Our starting design is a 92-residue minibinder set against a bacterial protein with a MarR-type helix-turn-helix domain. Every structure and every effect on binding here is predicted by computation, and none is measured in a laboratory.

The target sequence: MPHHNHPGLGELLRYVGELVERGAENHYKQMGLNYRARFTPVLRALQSGLQTVTEITAHSHLTQGAVSQTVAQMEAEGLIVRQRQDDGRKSLIVLTEHGRSLVETLGAHWAATFAVIESLEHDIGHPLRRVLEDAATALERQDFGARLTQIKQEQAS

The starting binder: MTREDLIELSKKVENYREVPPEERKAPAEEIAAYVERIAGDDPKVRELLERLREAIAQQGNPKRKYAILLVVMEILFKVRGVANERLRKANQ

Predicted complex (target, then binder):
Amino acid sequence: MPHHNHPGLGELLRYVGELVERGAENHYKQMGLNYRARFTPVLRALQSGLQTVTEITAHSHLTQGAVSQTVAQMEAEGLIVRQRQDDGRKSLIVLTEHGRSLVETLGAHWAATFAVIESLEHDIGHPLRRVLEDAATALERQDFGARLTQIKQEQAS
Amino acid sequence: MTREDLIELSKKVENYREVPPEERKAPAEEIAAYVERIAGDDPKVRELLERLREAIAQQGNPKRKYAILLVVMEILFKVRGVANERLRKANQ
Repeated sequence: MPHHNHPGLGELLRYVGELVERGAENHYKQMGLNYRARFTPVLRALQSGLQTVTEITAHSHLTQGAVSQTVAQMEAEGLIVRQRQDDGRKSLIVLTEHGRSLVETLGAHWAATFAVIESLEHDIGHPLRRVLEDAATALERQDFGARLTQIKQEQAS
Repeated sequence: MTREDLIELSKKVENYREVPPEERKAPAEEIAAYVERIAGDDPKVRELLERLREAIAQQGNPKRKYAILLVVMEILFKVRGVANERLRKANQ
């Protein structure tokens, strides 16, 4: 259905993101898994060998605050524990046996989500993931505010 | 199996996903050969490698469009799990 007010890019991205996340969470719920989509980036980061909030943040598209909140919830649900380092400054995030079991169960389901995204891209005729990654790279190189400044300067010349 | 081995596997999977679907046979075979070398001693990894070979053999079947991708991603997550288990036991 067309939108009445020509929504901006930010609104569209949030809406598409919600559709993807809700669809995945409903699927997990129907399987009897009490699993939140927000845990996935942290679980995959831990599986990849990352061990700190700083590392997970640096290799994600999440803020450090969002990562910290997710880690706290995962700890409260028994999926991870924190292990103190000898120097007492950094704590490592380590999967518990329950967390490792969950990751093992979810592997095939994570694999399926990649296939669903490619199926979606086929249906719409656009390589959505690549386009979004390219947009992120471009905005990291020259942020949206700098692009606004440039456009306004060109209008004033 | 080392952390560098996992990084290289992740790169191969990323490259595989950037290739158009119709051209994915060769990069999928490259992933299979690499995984055989670094983790082919694990029984569950061997099972997934057989499934990957079967999926590659069915490339072009319209009822199996995503079969290779599914198995490639399962392999990535399984190999990471195997590596983490081995590192955890080595730290005992």

The binder lies against a largely helical surface, mainly through its fourth helix. Its Tyr66, Leu69, Leu70, Met73 and Phe77 cover a stretch of the target from Gly107 to Ser119, where several alanines sit beside Trp110 and Phe114. Around this patch, the binder's Glu18 forms salt bridges with the target's Arg129 and Arg130, its Arg24 with Glu118, and its Lys78 with Glu104.

## Round 1: position 65

We begin with arginine in place of Lys65, on the binder's fourth helix, and predicted affinity is higher. The lysine only grazes the target's His122, and the arginine does the same. The positive charge is unchanged too, so the contacts offer no clear explanation. Arg65 is carried forward.

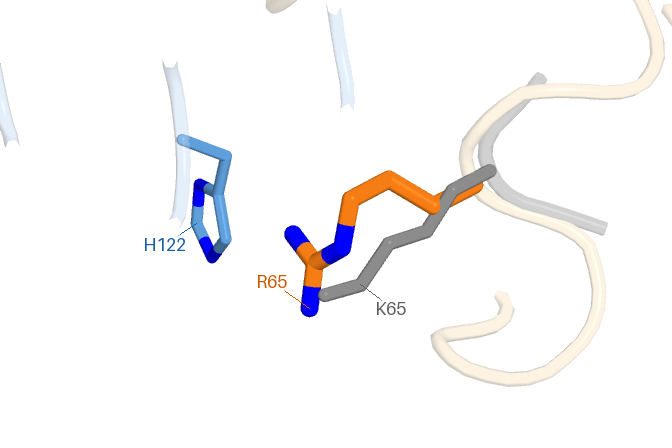
Arginine in place of Lys65 near the target's His122, with the old side chain gray, the new one orange and target residues blue. Here and below, any dashes link polar atoms that lie close in one sampled model; some don't hold up in repeat predictions, and the text doesn't count them.

## Round 2: position 70

With arginine in place of Leu70, the modelled interface improves. The leucine rests against the target's Ala111 and Ala112, while the arginine lies against Ala115. Arginine has a hydrocarbon stem that can cover a small nonpolar residue while its charged tip stays in water, which may suit this spot. The edit joins the best design so far.

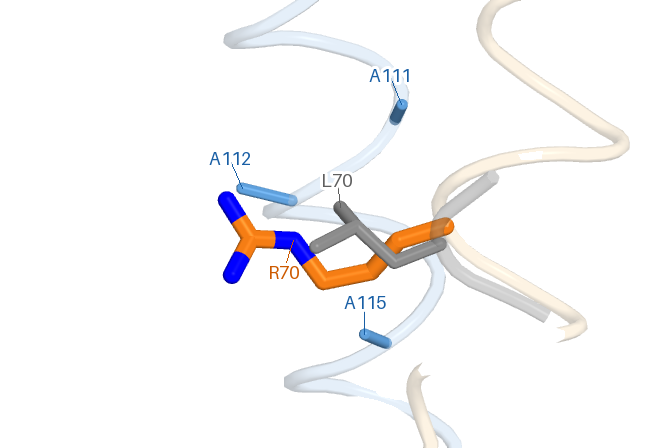
Arginine in place of Leu70, with the target's Ala111, Ala112 and Ala115.

## Round 3: position 17

Next comes tyrosine in place of Arg17, on the first helix. Computed binding goes down sharply. Both side chains touch the target's Phe114 and Arg129, and tyrosine even removes a pairing of like charges with Arg129. However, the binder's neighbouring Glu18 loses its salt bridge to that arginine. Perhaps the rigid ring disturbs its surroundings, and we keep Arg17.

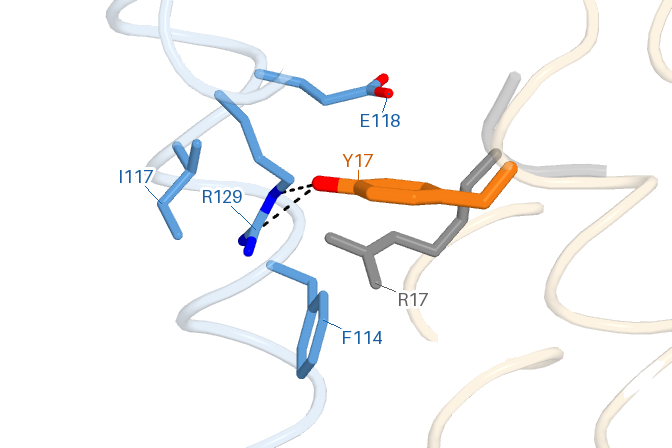
Tyrosine in place of Arg17, with the target's Phe114, Ile117, Glu118 and Arg129.

## Round 4: position 85

For valine in place of Glu85, late in the fourth helix, the predicted effect is strongly negative. Neither residue has a lasting contact with the target, but the binder's Arg80 loses its hydrogen bond to the target's Ser48, and its Arg88 comes away from Arg100. Valine is a poorer helix former than glutamate, so it may unsettle this end of the helix. Glu85 stays.

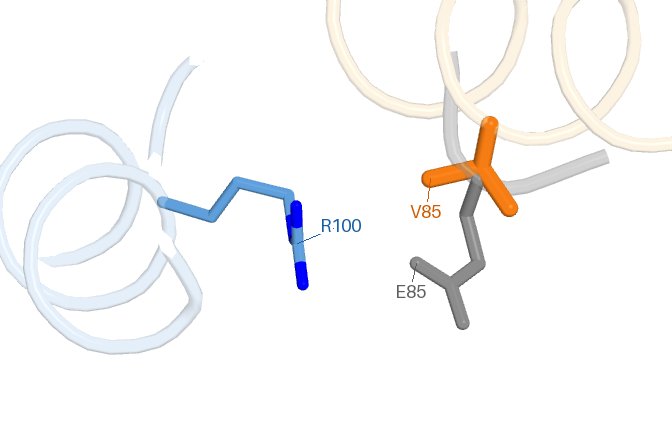
Valine in place of Glu85, near the target's Arg100.

## Round 5: position 77

When we put leucine in place of Phe77, the modelled interface deteriorates badly. The phenylalanine reaches the target's Arg44, Gly107, Trp110 and Phe114. Leucine keeps Gly107 and Trp110 and leans on Gln47, but loses Arg44 and Phe114. Glycine has no side chain, so it leaves room for something broad, and an aromatic ring probably fills that space better than leucine can. We retain Phe77.

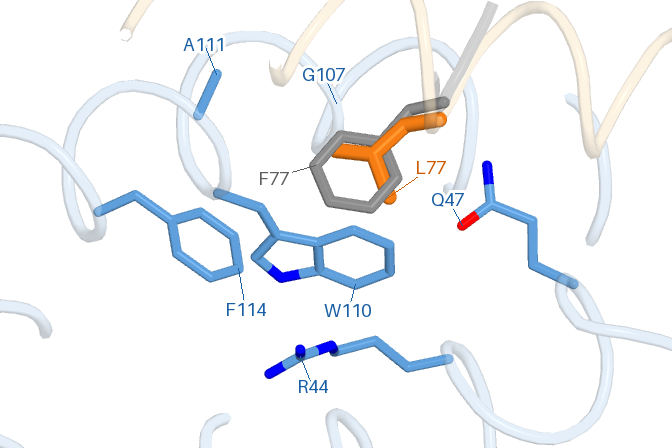
Leucine in place of Phe77, among the target's Arg44, Gln47, Gly107, Trp110, Ala111 and Phe114.

## Round 6: position 80

Glutamate in place of Arg80 gives lower predicted affinity. The arginine lies against the target's Gln47 and hydrogen-bonds to Ser48, whereas the glutamate just brushes Gln47. The shorter side chain seems to lack the reach for these polar partners, though the charge is reversed as well. The edit is dropped.

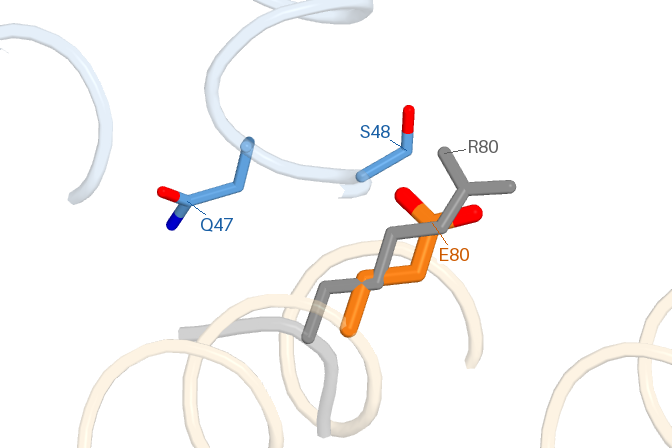
Glutamate in place of Arg80, beside the target's Gln47 and Ser48.

## Round 7: positions 66 and 81

Here we make two edits, tryptophan in place of Tyr66 and phenylalanine in place of Gly81, and computed binding goes up. Tryptophan keeps the tyrosine's contacts with the target's Glu118 and Ser119 and extends to His122. Where glycine hardly meets the target's Gln47, phenylalanine now lies against Arg100 and Glu104, whose long side chains offer surface for a ring.

The binder's Glu85 also gains a salt bridge with Arg100, while its Phe77 loses a backbone hydrogen bond to Gln47. This round alone cannot divide the credit, and both edits are carried forward.

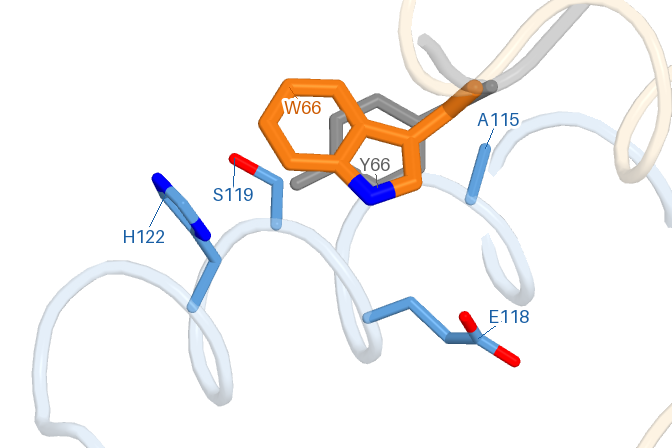
Tryptophan in place of Tyr66, with the target's Ala115, Glu118, Ser119 and His122.

## Round 8: positions 24 and 70

Now we combine glutamate in place of Arg24, on the second helix, with alanine in place of Arg70. Predicted affinity is much lower. Position 24 loses its salt bridge to the target's Glu118, and the binder's Arg65 pairs with that glutamate instead, leaving His122. Arg70, by now resting on the target's Ala112, gives way to a methyl group that scarcely reaches Ala111 and Ala115. Either the charge reversal or the lost coverage could be responsible, and we keep neither edit.

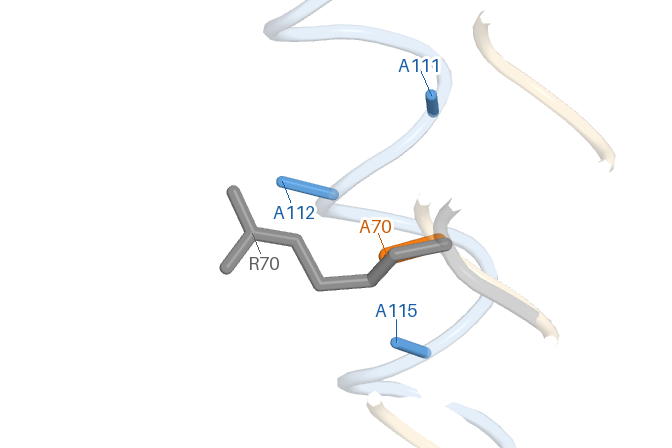
Alanine in place of Arg70, with the target's Ala111, Ala112 and Ala115.

## Round 9: position 24

With glutamine in place of Arg24 as the only edit, the predicted effect is negative. Again the salt bridge to the target's Glu118 disappears, and again the binder's Arg65 leaves His122 to pair with it. Since even a neutral replacement has a cost, the positive charge at position 24 appears useful in itself, and Arg65 does not seem to compensate fully. Arg24 remains.

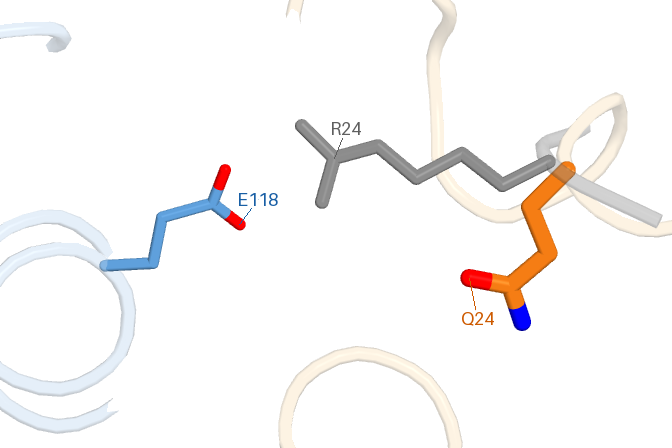
Glutamine in place of Arg24, near the target's Glu118.

## Round 10: position 65

We return to lysine in place of Arg65, and computed binding is about the same. In the best design so far, the arginine rests against the target's His122 and hydrogen-bonds to it, while lysine makes only glancing contact. That bond apparently adds little here, and the advantage from round 1 may depend on the surrounding residues. We stay with Arg65.

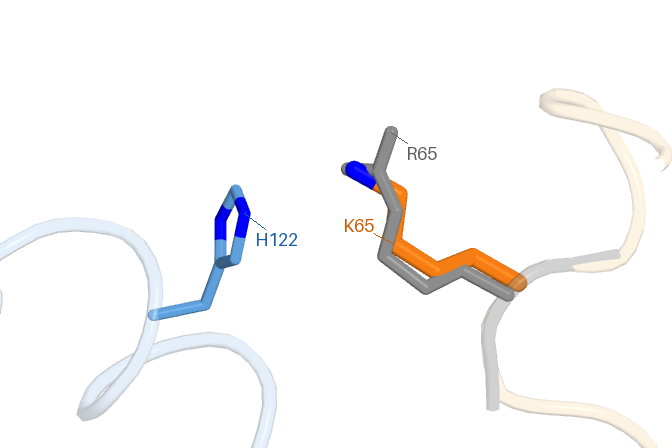
Lysine in place of Arg65, beside the target's His122.

## Round 11: position 66

Tyrosine in place of Trp66 leaves predicted affinity essentially unchanged. The smaller ring still covers the target's Glu118 and Ser119, although it misses His122, and the binder's Arg65 no longer leans on that histidine. Because Phe81 is still present, this comparison suggests that it supplies most of the gain in round 7. Trp66 stays in the design.

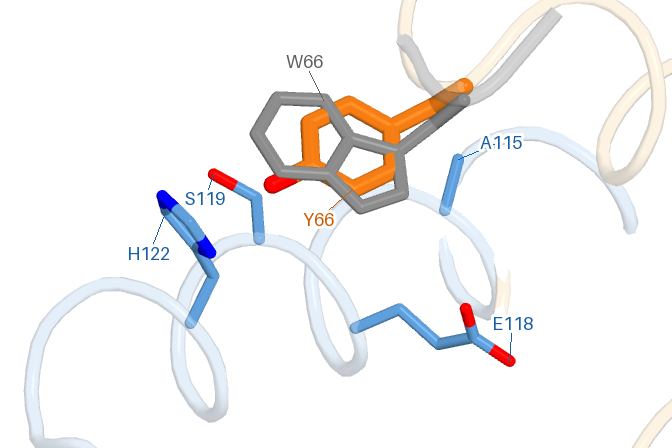
Tyrosine in place of Trp66, with the target's Ala115, Glu118, Ser119 and His122.

## Round 12: position 70

The predicted effect of phenylalanine in place of Arg70 is roughly neutral. Arginine touches the target's Ala112, and the ring touches both Ala111 and Ala112, so a positive charge looks unnecessary. Leucine touches the same two alanines yet does less well than arginine in round 2, so these contacts alone do not explain the preference. We keep Arg70.

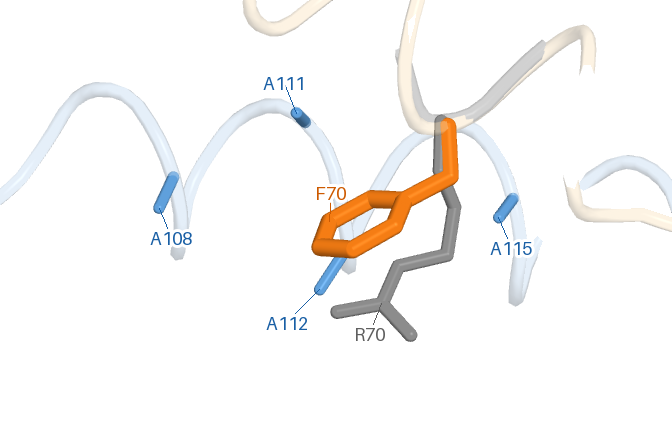
Phenylalanine in place of Arg70, with the target's Ala108, Ala111, Ala112 and Ala115.

## Round 13: position 17

With proline in place of Arg17, the modelled interface holds about level. Proline still meets the target's Phe114, but gives up both the contact with Arg129 and the nearby like charge, changes that may offset each other. Arginine is therefore replaceable, and the loss in round 3 probably reflects something about tyrosine, such as its rigid bulk. The edit is not adopted.

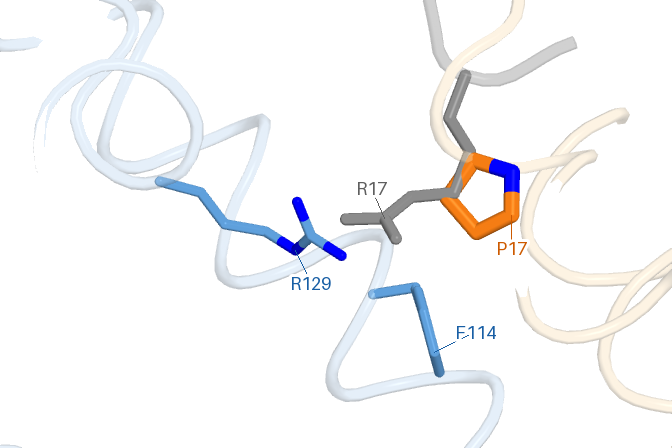
Proline in place of Arg17, with the target's Phe114 and Arg129.

## Round 14: position 18

Computed binding hardly moves with glutamine in place of Glu18. At this stage the glutamate forms a salt bridge with the target's Arg130, but also sits near the negative Glu133. Glutamine hydrogen-bonds to Arg130 without that repulsion, although the binder's Glu14 now lies near Glu133. Where the target mixes charges, a neutral polar group can evidently serve about as well. Glu18 is retained.

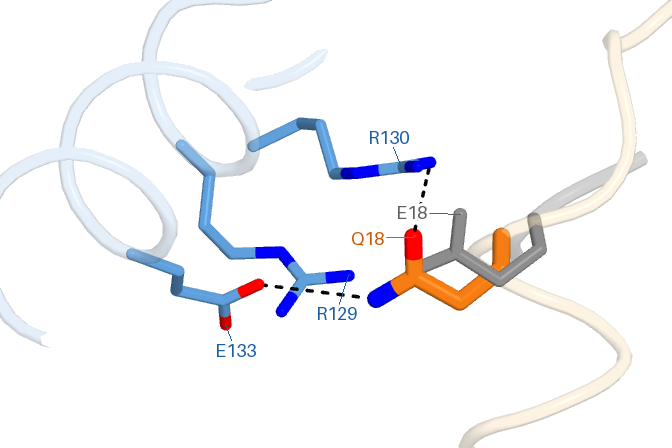
Glutamine in place of Glu18, with the target's Arg129, Arg130 and Glu133.

## Round 15: position 81

We try tryptophan in place of Phe81, and the modelled interface deteriorates. Phenylalanine lies against the target's Arg100 and Glu104. Tryptophan keeps Glu104, adds Val103 and hydrogen-bonds to the backbone of Arg100, but no longer rests against that arginine. The smaller ring may simply fit better, in a way that an extra hydrogen bond cannot replace. Phe81 stays.

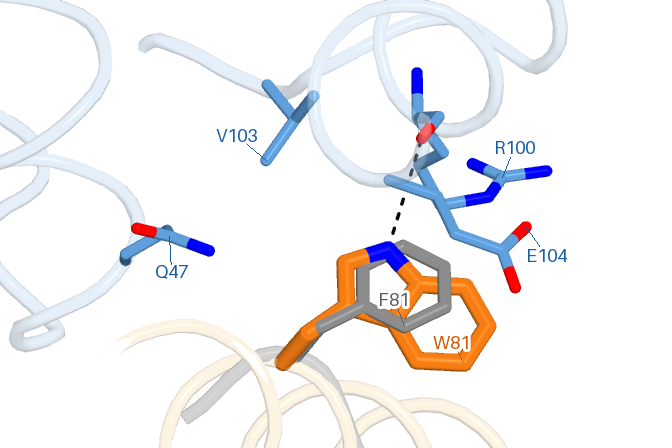
Tryptophan in place of Phe81, with the target's Gln47, Arg100, Val103 and Glu104.

## Round 16: positions 70 and 80

For lysine in place of Arg70 together with tyrosine in place of Arg80, computed binding goes down steeply. Lysine keeps the contact with the target's Ala112 and adds Ala111. Arg80 by now only skims the target's Gln47 and Ser48, and tyrosine skims Gln47 alone. Elsewhere, the binder's Phe77 loses the target's Arg44, and its Arg17 comes off Arg129. The local changes look too small to explain the drop, and we cannot assign it to either edit. Both are discarded.

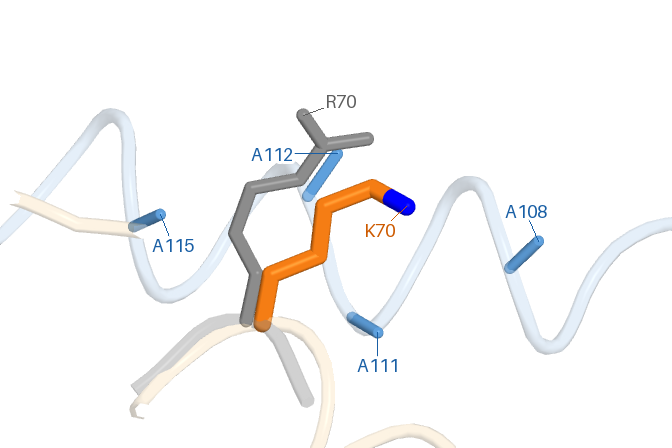
Lysine in place of Arg70, with the target's Ala108, Ala111, Ala112 and Ala115.

## The resulting design

The best design overall comes from round 7, and carries Arg65, Trp66, Arg70 and Phe81. Its predicted affinity is much higher than that of the start, and its interface is modelled with confidence.

Its sequence: MTREDLIELSKKVENYREVPPEERKAPAEEIAAYVERIAGDDPKVRELLERLREAIAQQGNPKRRWAILRVVMEILFKVRFVANERLRKANQ

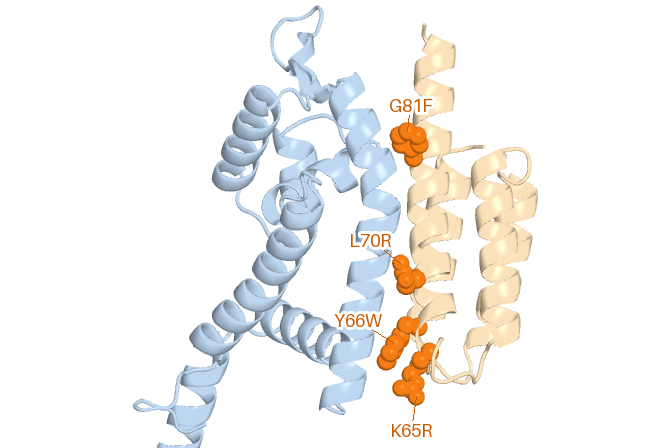
The whole final complex, with the target pale blue, the binder pale orange and the side chains that differ from the start as orange spheres.

So what does this target want? The predictions favor a helix laid along its alanine-rich face, with phenylalanine at binder position 77 against the target's Gly107, Trp110 and Phe114, and another at 81 against Arg100 and Glu104. The binder's Leu69 and Met73 complete this nonpolar strip, though neither is varied here. Either tyrosine or tryptophan serves at 66, and either arginine or phenylalanine at 70.

Around that strip, the predictions favor arginine at binder position 24 to pair with the target's Glu118, arginine at 80 near Gln47 and Ser48, and glutamate at 85 near Arg100. There is more freedom at 65, which accepts arginine or lysine in the final design, and at 18, which accepts glutamate or glutamine. They argue against tyrosine at 17, removing the positive charge at 24, shrinking 77 to leucine, glutamate at 80, enlarging 81 to tryptophan, and valine at 85.